The target was a bacterial ABM domain-containing protein, or possibly one domain of it. Its site combined a helical surface with neighbouring strands and loops, and the binder was an 83-residue minibinder. Nothing was assayed: all structures and effects on binding were computed predictions.

Target sequence: MPITRFIYITIDPADVDKAVDIWKKECGPLMIQQKGCISERLLRSRDAHEFISCSEWDSEADIEMYAHSDAHAEIVRHTRRLKGAKAEVKLYEAVT

Starting binder sequence: SDEEEGRRLIRKMEAYMRRLKYWYFMNPDASPELRAAVMALIRLARTSIRAYERAGPEERRALIEVFEELLPRLEEALEEAER

Modelled complex:
């Protein structure tokens, strides 16, 4: 079952450009190379200092493998450099 | 052998797919038509590779022909995307 994975990210307004740069250079490239990852997009809120990472995956099992991988650990380390950043992960399956 | 050839073609396709996924991630403002075509090719290639991994010998031979058709399309898409 294909899964869409959302990470809802809130960050300090002063770190918005830094967060985008980190995602473009470090996090996104690692994520899209993981087994089962089809695509990644980083969406920036137009009204708030929030982002959504929207990735598509072949299966929840592939997401679980990724979650335990060194690549995931490295991505988490990068996001910890953004003081005050908070992230929430939610998984969805398409109904259409 | 068909098995060696299939795996060689898969490795080539996967290399193109990695570059196309990176391009797709980095280029939200590119032509919607090009972005859709790139993603359709990535999904088709992935589906074909998964089918190969589950297939018996006869189906694998047919899938090698599919890979041979897909490779130039992946290469052409990458050239257009990176232009």
């Amino acid at each position: 079952m294909p899964i869409t994975r959302f990470i809802y990210i809130t960050i300090d307004p002063a770190d918005v450009d830094k967060a985008v740069d980190i995602w473009k250079k470090e996090c996104g490239p690692l994520m899209i190379q993981q087994k089962g990852c089809i695509s990644e997009r980083l969406l920036r809120s137009r009204d708030a200092h929030e982002f959504i990472s929207c990735s598509e995956w072949d299966s929840e099992a592939d997401i679980e493998m990724y979650a335990h991988s060194d690549a995931h650990a490295e991505i988490v380390r990068h996001t910890r450099r953004l003081k005050g950043a908070k992230a929430e992960v939610k998984l969805y399956e398409a109904v259409t | 052998s068909d098995e060696e050839e299939g795996r060689r073609l898969i490795r080539k396709m996967e290399a193109y797919m990695r570059r196309l996924k990176y391009w797709y991630f980095m280029n939200p403002d590119a032509s919607p038509e090009l972005r859709a075509a790139v993603m359709a090719l990535i999904r088709l290639a992935r589906t074909s590779i998964r089918a190969y991994e589950r297939a018996g010998p006869e189906e694998r031979r047919a899938l090698i022909e599919v890979f041979e058709e897909l490779l130039p399309r992946l290469e052409e898409a990458l050239e257009e995307a990176e232009r």

The binder's first helix lay against the target from Trp23 to Gln33 and reached the strand carrying Ile38 to Arg41. Its second helix faced target Ile38, Glu56 and Asp58. Each round applied one or more swaps to the best design so far, called the template.

Round 1 put histidine in place of binder Arg18, a first-helix residue that rested against target Gln33. With this swap applied, contact with the target was predicted to strengthen, and the variant became the template. His18 touched target Ile32 as well as Gln33, suggesting that the compact ring fitted this part of the target helix well.

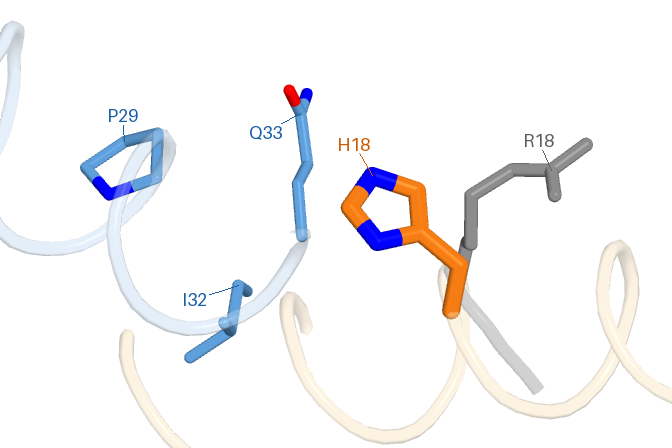
Histidine (orange, new) in place of Arg18 (gray, old), with target Pro29, Ile32 and Gln33 in blue. In every panel, a dashed line is a polar contact in that particular model; some don't hold up in repeat predictions, and the text doesn't count them.

Round 2 restored arginine in place of His18 and put histidine in place of Arg46 on the second helix. His18 had touched target Ile32 and Gln33, while Arg46 had lain against Ile38 and formed a salt bridge with Asp58. The predicted binding outlook was positive, and both swaps were carried forward. His46 nestled against target Gly36, Ile38 and Asp58, hydrogen bonding to the aspartate, and binder Glu53 gained a salt bridge to target Lys35. Arg18 only grazed Gln33. His46 was now the sole difference from the start, so its fit against the loops probably explained the net gain.

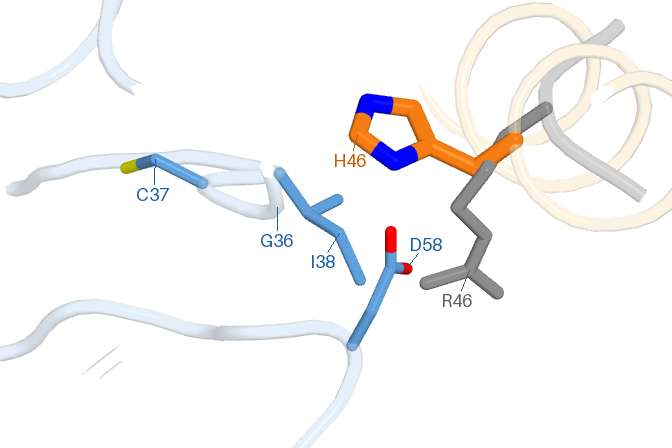
Histidine in place of Arg46, beside target Gly36, Cys37, Ile38 and Asp58.

Round 3 put glutamate in place of Arg50, which formed salt bridges from the second helix to target Asp58 and Asp62. In the prediction, this rendered the binder far less potent, and the template was kept. Glu50 brought a negative charge close to Asp58, and the salt bridge from binder Arg43 to target Glu56 also disappeared. Repulsion from this acidic patch was the likely cause.

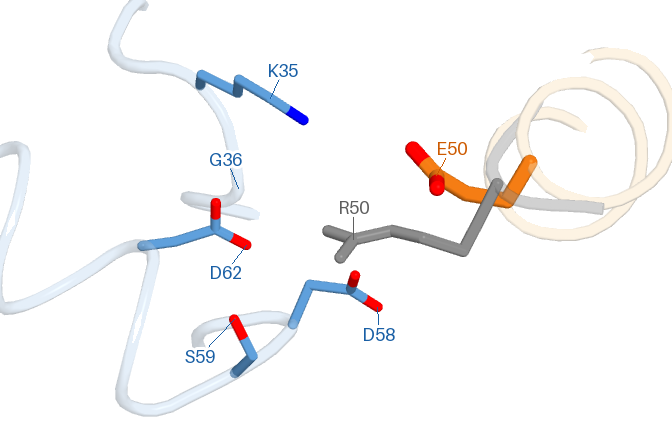
Glutamate in place of Arg50, with target Lys35, Asp58 and Asp62.

Round 4 put methionine in place of Lys21, a first-helix residue that lay across target Ile32 and Ile38 and hydrogen bonded to the backbone of Cys37. Against this variant, the template was expected to remain by far the better binder. No reliable bound arrangement emerged. Methionine offers a similarly long, flexible chain but lacks the amino group, which suggested that the backbone hydrogen bond mattered.

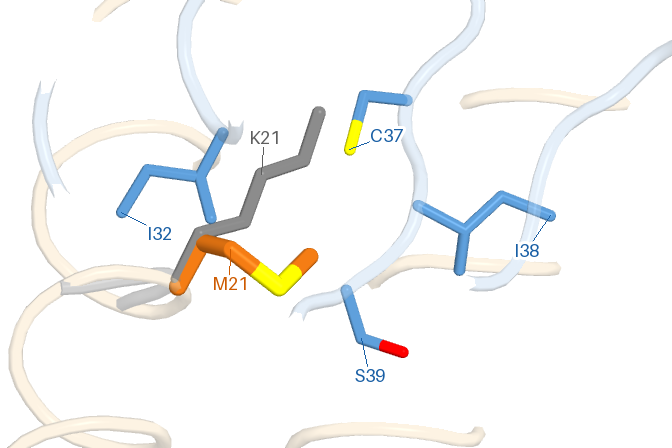
Methionine in place of Lys21, overlaid on the template's pose, with target Ile32, Cys37 and Ile38.

Round 5 put leucine in place of binder Met39, which leaned from the second helix onto target Ser39. Judged against the template, the swap conferred improved predicted binding, and it was carried forward. Leu39 only brushed target Ile38 and Ser39, but nearby binder Ile42 now settled onto Ile38. The benefit may have been indirect, with the shorter, helix-favouring leucine helping its neighbour to seat against the strand.

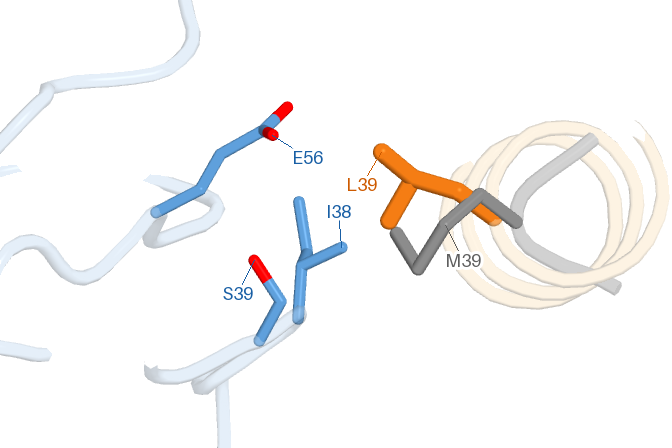
Leucine in place of Met39, near target Ile38, Ser39 and Glu56.

Round 6 combined glutamate in place of Arg18 with glycine in place of Phe25. Arg18 had touched target Gln33, and Phe25, also on the first helix, had sat among Trp23, Lys24, Gly28, Pro29 and Glu40. With both applied, contact was predicted to weaken greatly, and neither was kept. The binder shifted, leaving Glu18 without a stable partner and Gly25 just skimming target Pro29 and Gln33, while binder Tyr22 left Pro29 and Ile32. Losing the ring plausibly removed an anchor, although this round could not separate the swaps.

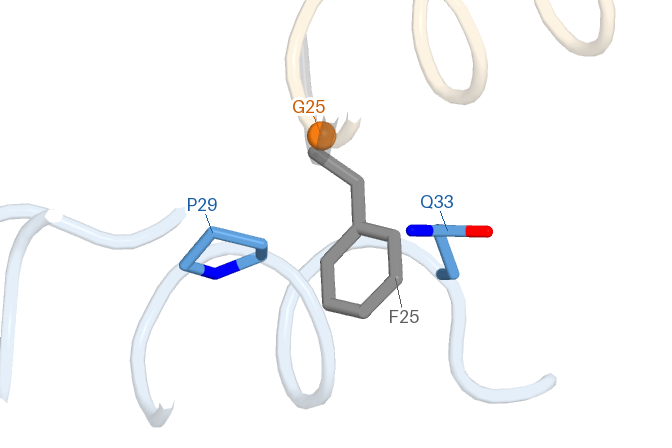
Glycine in place of Phe25, with the old binder overlaid on the new pose near target Pro29 and Gln33.

Round 7 put alanine in place of Ile49, a second-helix residue with no consistent target contact. The computed binding outlook was negative, so the template stood. Ala49 made no lasting contact either, but binder Ile42 lost target Ile38 and binder His46 lost Gly36. Direct contacts did not explain the result; the larger side chain may have helped to position the helix.

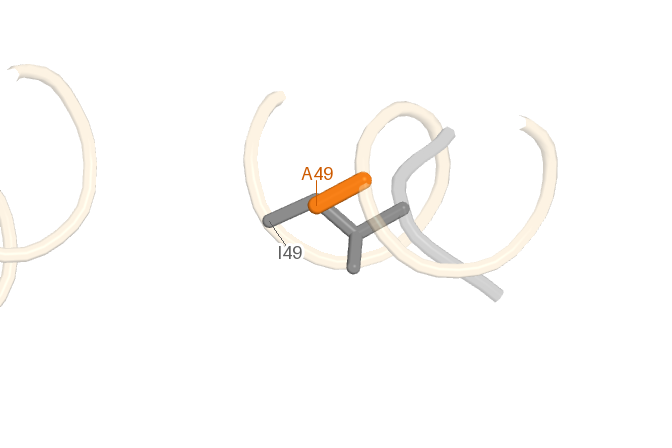
Alanine in place of Ile49, with no target residue near enough to be drawn.

Round 8 put serine in place of Lys21, which spanned target Ile32 and Ile38 and bonded to the Cys37 backbone. This was predicted to render the binder much less potent, and it was dropped. The variant could not be placed on the target with confidence. Serine can donate a hydrogen bond, but it was probably too short to reach that backbone or cover the isoleucines.

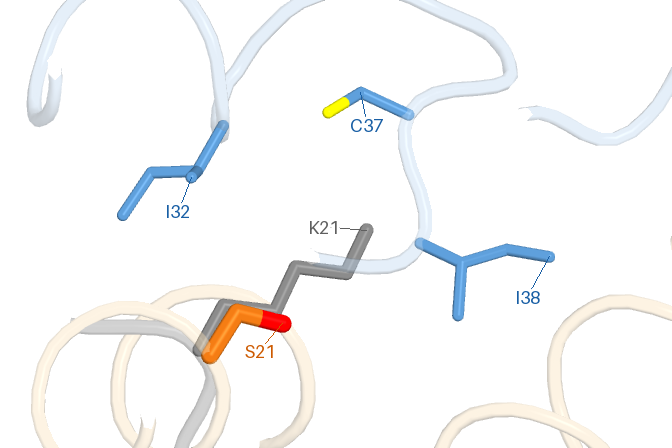
Serine in place of Lys21, overlaid on the template's pose, with target Ile32, Cys37 and Ile38.

Round 9 put tryptophan in place of His46, which touched target Gly36 and Ile38 and hydrogen bonded to Asp58. The template was expected to stay the better binder and was retained. Trp46 preserved those interactions and also reached target Lys35, but binder Arg50 no longer packed against Asp58. The larger ring may have crowded its neighbour at a cost that the added contact did not repay.

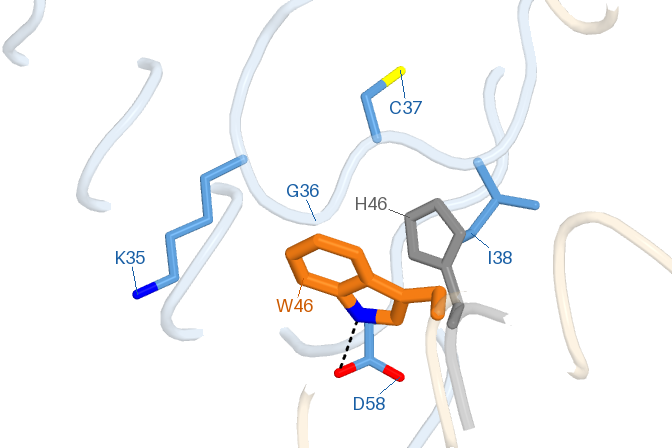
Tryptophan in place of His46, beside target Lys35, Gly36, Ile38 and Asp58.

Round 10 tested glutamate alone in place of Arg18, the neighbour of target Gln33. Relative to the template, it conferred diminished predicted binding and was set aside. Glu18 scarcely reached Gln33, binder Phe25 exchanged target Trp23 for Leu42, and binder Ile42 and His46 lost Ile38 and Gly36, respectively. An acidic side chain seemed to seat the binder less well here. The milder loss than in round 6 implied that Gly25 had added to the damage there.

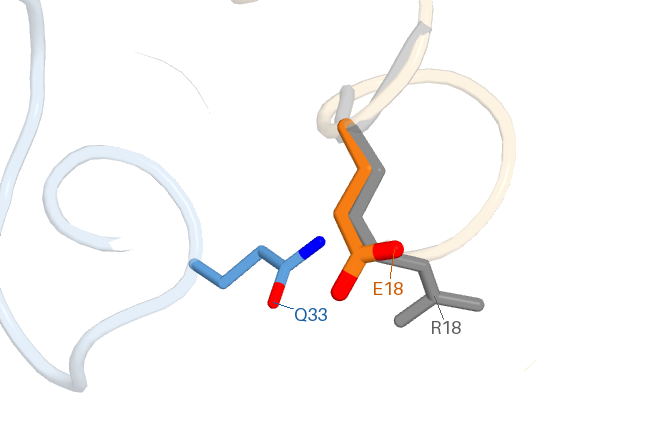
Glutamate in place of Arg18, next to target Gln33.

Round 11 put asparagine in place of Leu39, which lightly touched target Ile38 and Ser39. With the swap applied, binding was expected to weaken sharply, so leucine stayed. Asn39 still grazed Ser39, and so small a change in contacts did not account for the loss. Asparagine is more polar and less suited to a helix than leucine or methionine, and it may have unsettled the binder itself.

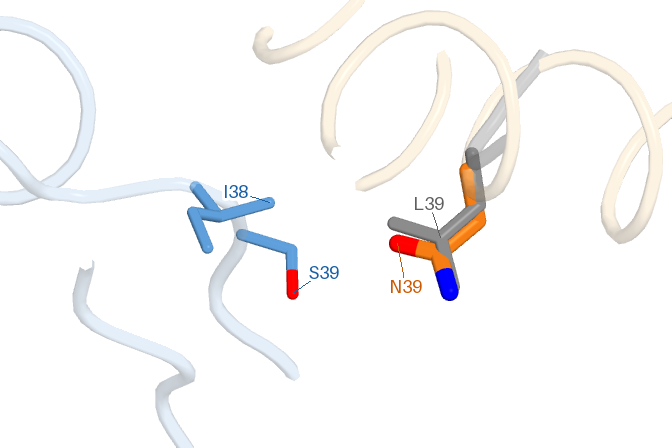
Asparagine in place of Leu39, near target Ile38 and Ser39.

Round 12 put leucine in place of binder Tyr24 and histidine in place of Phe25. The tyrosine had covered target Ser39 and Arg41, and the phenylalanine had occupied the patch around Trp23, Gly28 and Pro29. The modelled binding outlook was strongly negative, and the pair was discarded. Leu24 made no sustained contact. His25 hydrogen bonded to target Glu40 and the Lys24 backbone but no longer touched Trp23. The new polar bonds apparently could not offset the lost aromatic packing, though neither swap could be blamed alone.

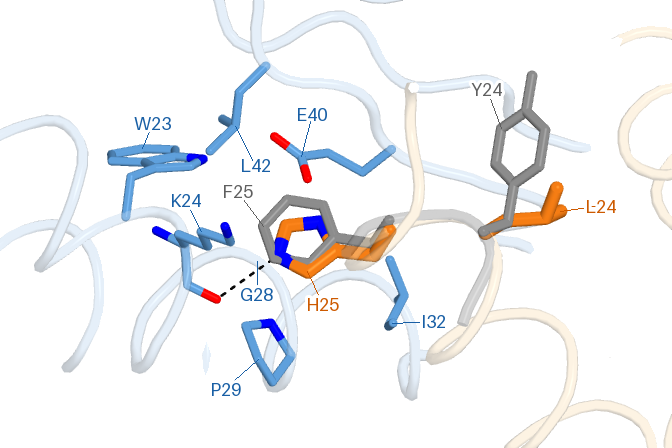
Histidine in place of Phe25 and leucine in place of Tyr24, with target Trp23, Lys24, Pro29, Ile32 and Glu40.

Round 13 put isoleucine in place of Phe25, whose ring met target Trp23, Lys24, Gly28, Pro29 and Glu40. As modelled, this rendered the binder far less potent, and the template was unchanged. No dependable binding pose was found. Hydrophobicity alone seemed insufficient, perhaps because a short, branched side chain could not lie against the target helix as a flat ring did.

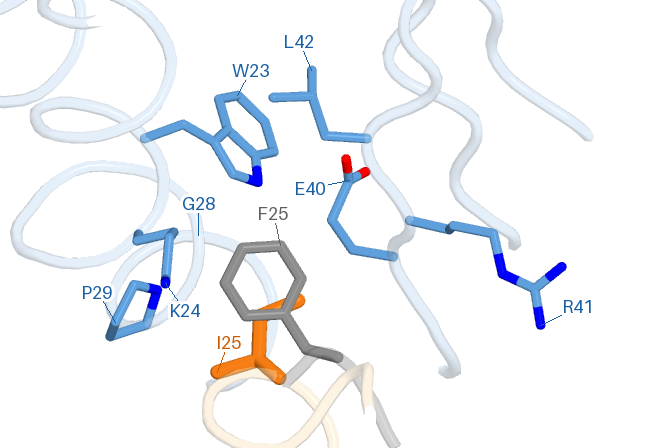
Isoleucine in place of Phe25, with target Trp23, Lys24, Gly28, Pro29 and Glu40.

Round 14 put glutamine in place of Arg18, which touched target Gln33, and tyrosine in place of His46, which contacted Gly36, Ile38 and Asp58. Had the pair gone ahead, the existing template would still have been the better predicted binder, so it was kept. Gln18 and Tyr46 hydrogen bonded to the target backbone at Ile32 and Cys37, respectively. However, Tyr46 did not engage Asp58, and binder Arg50 lost its packing there. A looser hold on that aspartate was a possible cause, but neither swap was tested separately.

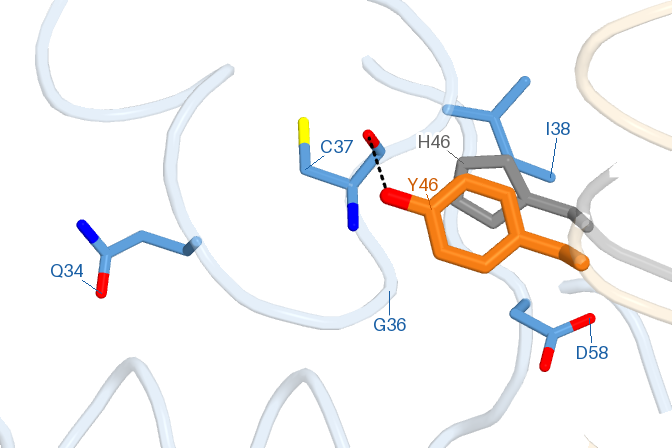
Tyrosine in place of His46, beside target Gly36, Cys37, Ile38 and Asp58.

Round 15 paired glutamate in place of Arg18 with phenylalanine in place of Ile42. The old residues had rested on target Gln33 and Ile38, respectively. Judged against the template, the pair conferred greatly diminished predicted binding and was not adopted. Phe42 still met Ile38 and Glu18 brushed Ile32 and Gln33, but the binder moved, pulling its Tyr24 off target Ser39 and Arg41 and its Phe25 off Trp23. Since Glu18 alone had cost less, the bulk of Phe42 probably contributed.

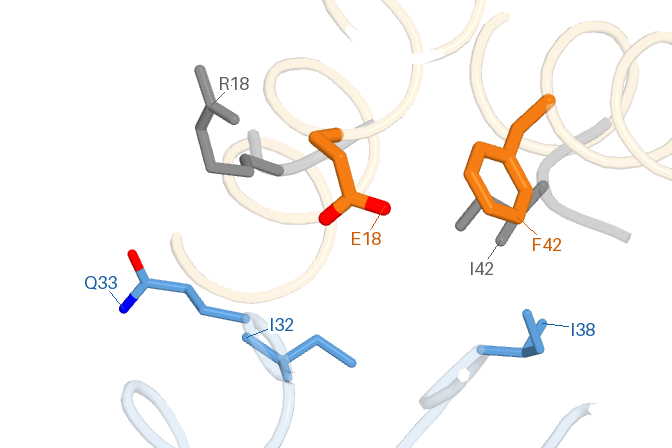
Phenylalanine in place of Ile42 and glutamate in place of Arg18, with target Ile32, Gln33 and Ile38.

Round 16 put arginine in place of Lys21, the partner of target Ile32, Ile38 and the Cys37 backbone. With this swap, contact was predicted to weaken severely, and lysine was retained. Arg21 still lay on the isoleucines but bonded to the backbone of Ile32 instead, and binder Arg18 lost target Gln33. Positive charge was thus not enough. Together with methionine and serine, this pointed to a need for lysine's particular reach and small charged tip.

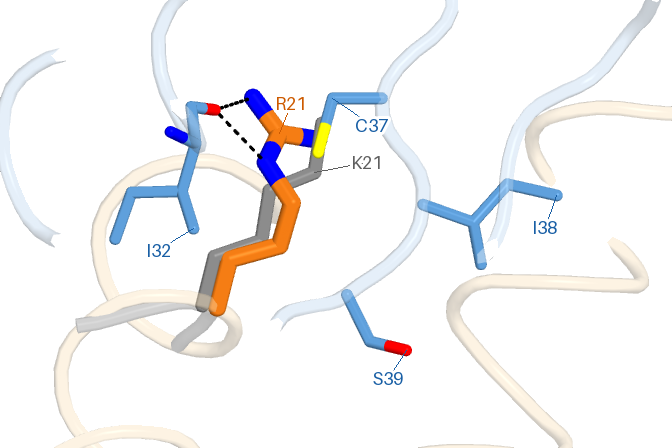
Arginine in place of Lys21, with target Ile32, Cys37, Ile38 and Ser39.

Round 17 put tryptophan in place of Phe25, which lay between target Glu40 and the helix bearing Trp23, Lys24, Gly28 and Pro29. The predicted binding outlook was negative, and the swap was not kept. Trp25 retained those contacts, added target Ile32, Arg41 and Leu42, and hydrogen bonded to the Lys24 backbone, but binder Arg50 lost its salt bridge to target Asp62. The large aromatic ring was tolerated better than isoleucine, yet it may have nudged the second helix out of position.

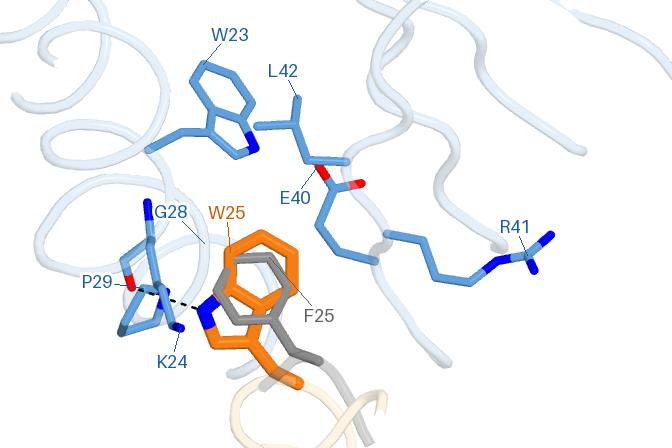
Tryptophan in place of Phe25, with target Trp23, Lys24, Pro29, Glu40, Arg41 and Leu42.

The best design overall was the template from round 5, which was predicted to bind far better than the start and had a confidently modelled interface. It carried leucine in place of Met39 and histidine in place of Arg46, with position 18 returned to arginine.

Final binder sequence: SDEEEGRRLIRKMEAYMRRLKYWYFMNPDASPELRAAVLALIRLAHTSIRAYERAGPEERRALIEVFEELLPRLEEALEEAER

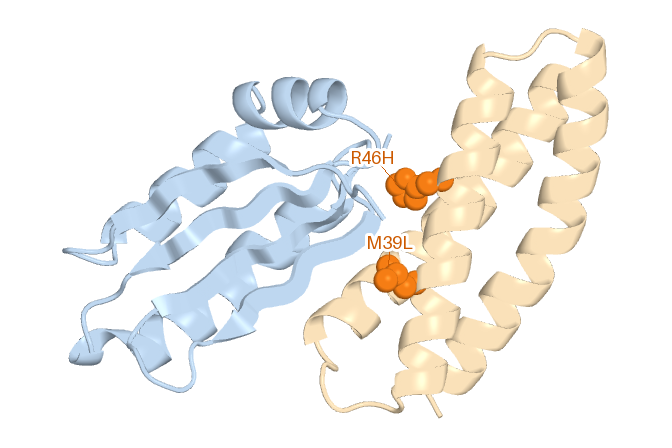
The final complex, with the target in pale blue, the binder in pale orange and the changed side chains, Leu39 and His46, as orange spheres.

On the binder's first helix, the predictions favoured lysine at position 21, crossing target Ile32 and Ile38 to reach the Cys37 backbone, and phenylalanine at 25, lying against the target helix around Gly28 and Pro29. Binder Tyr22 and Tyr24 extended this surface, though neither was tested alone. Position 18 accepted arginine or histidine, with histidine ahead in their only direct comparison.

On the second helix, the predictions favoured histidine at 46, bonded to target Asp58, and a positively charged arginine at 50, facing Asp58 and Asp62. They also favoured aliphatic side chains at 39, 42 and 49, even where these made little direct contact. They argued against glutamate at 18 or 50, asparagine at 39, alanine at 49 and every replacement tried for Lys21 or Phe25. Enlarging the rings at 25 or 46 was also disfavoured: tryptophan touched more of the target at both positions, yet lowered predicted binding.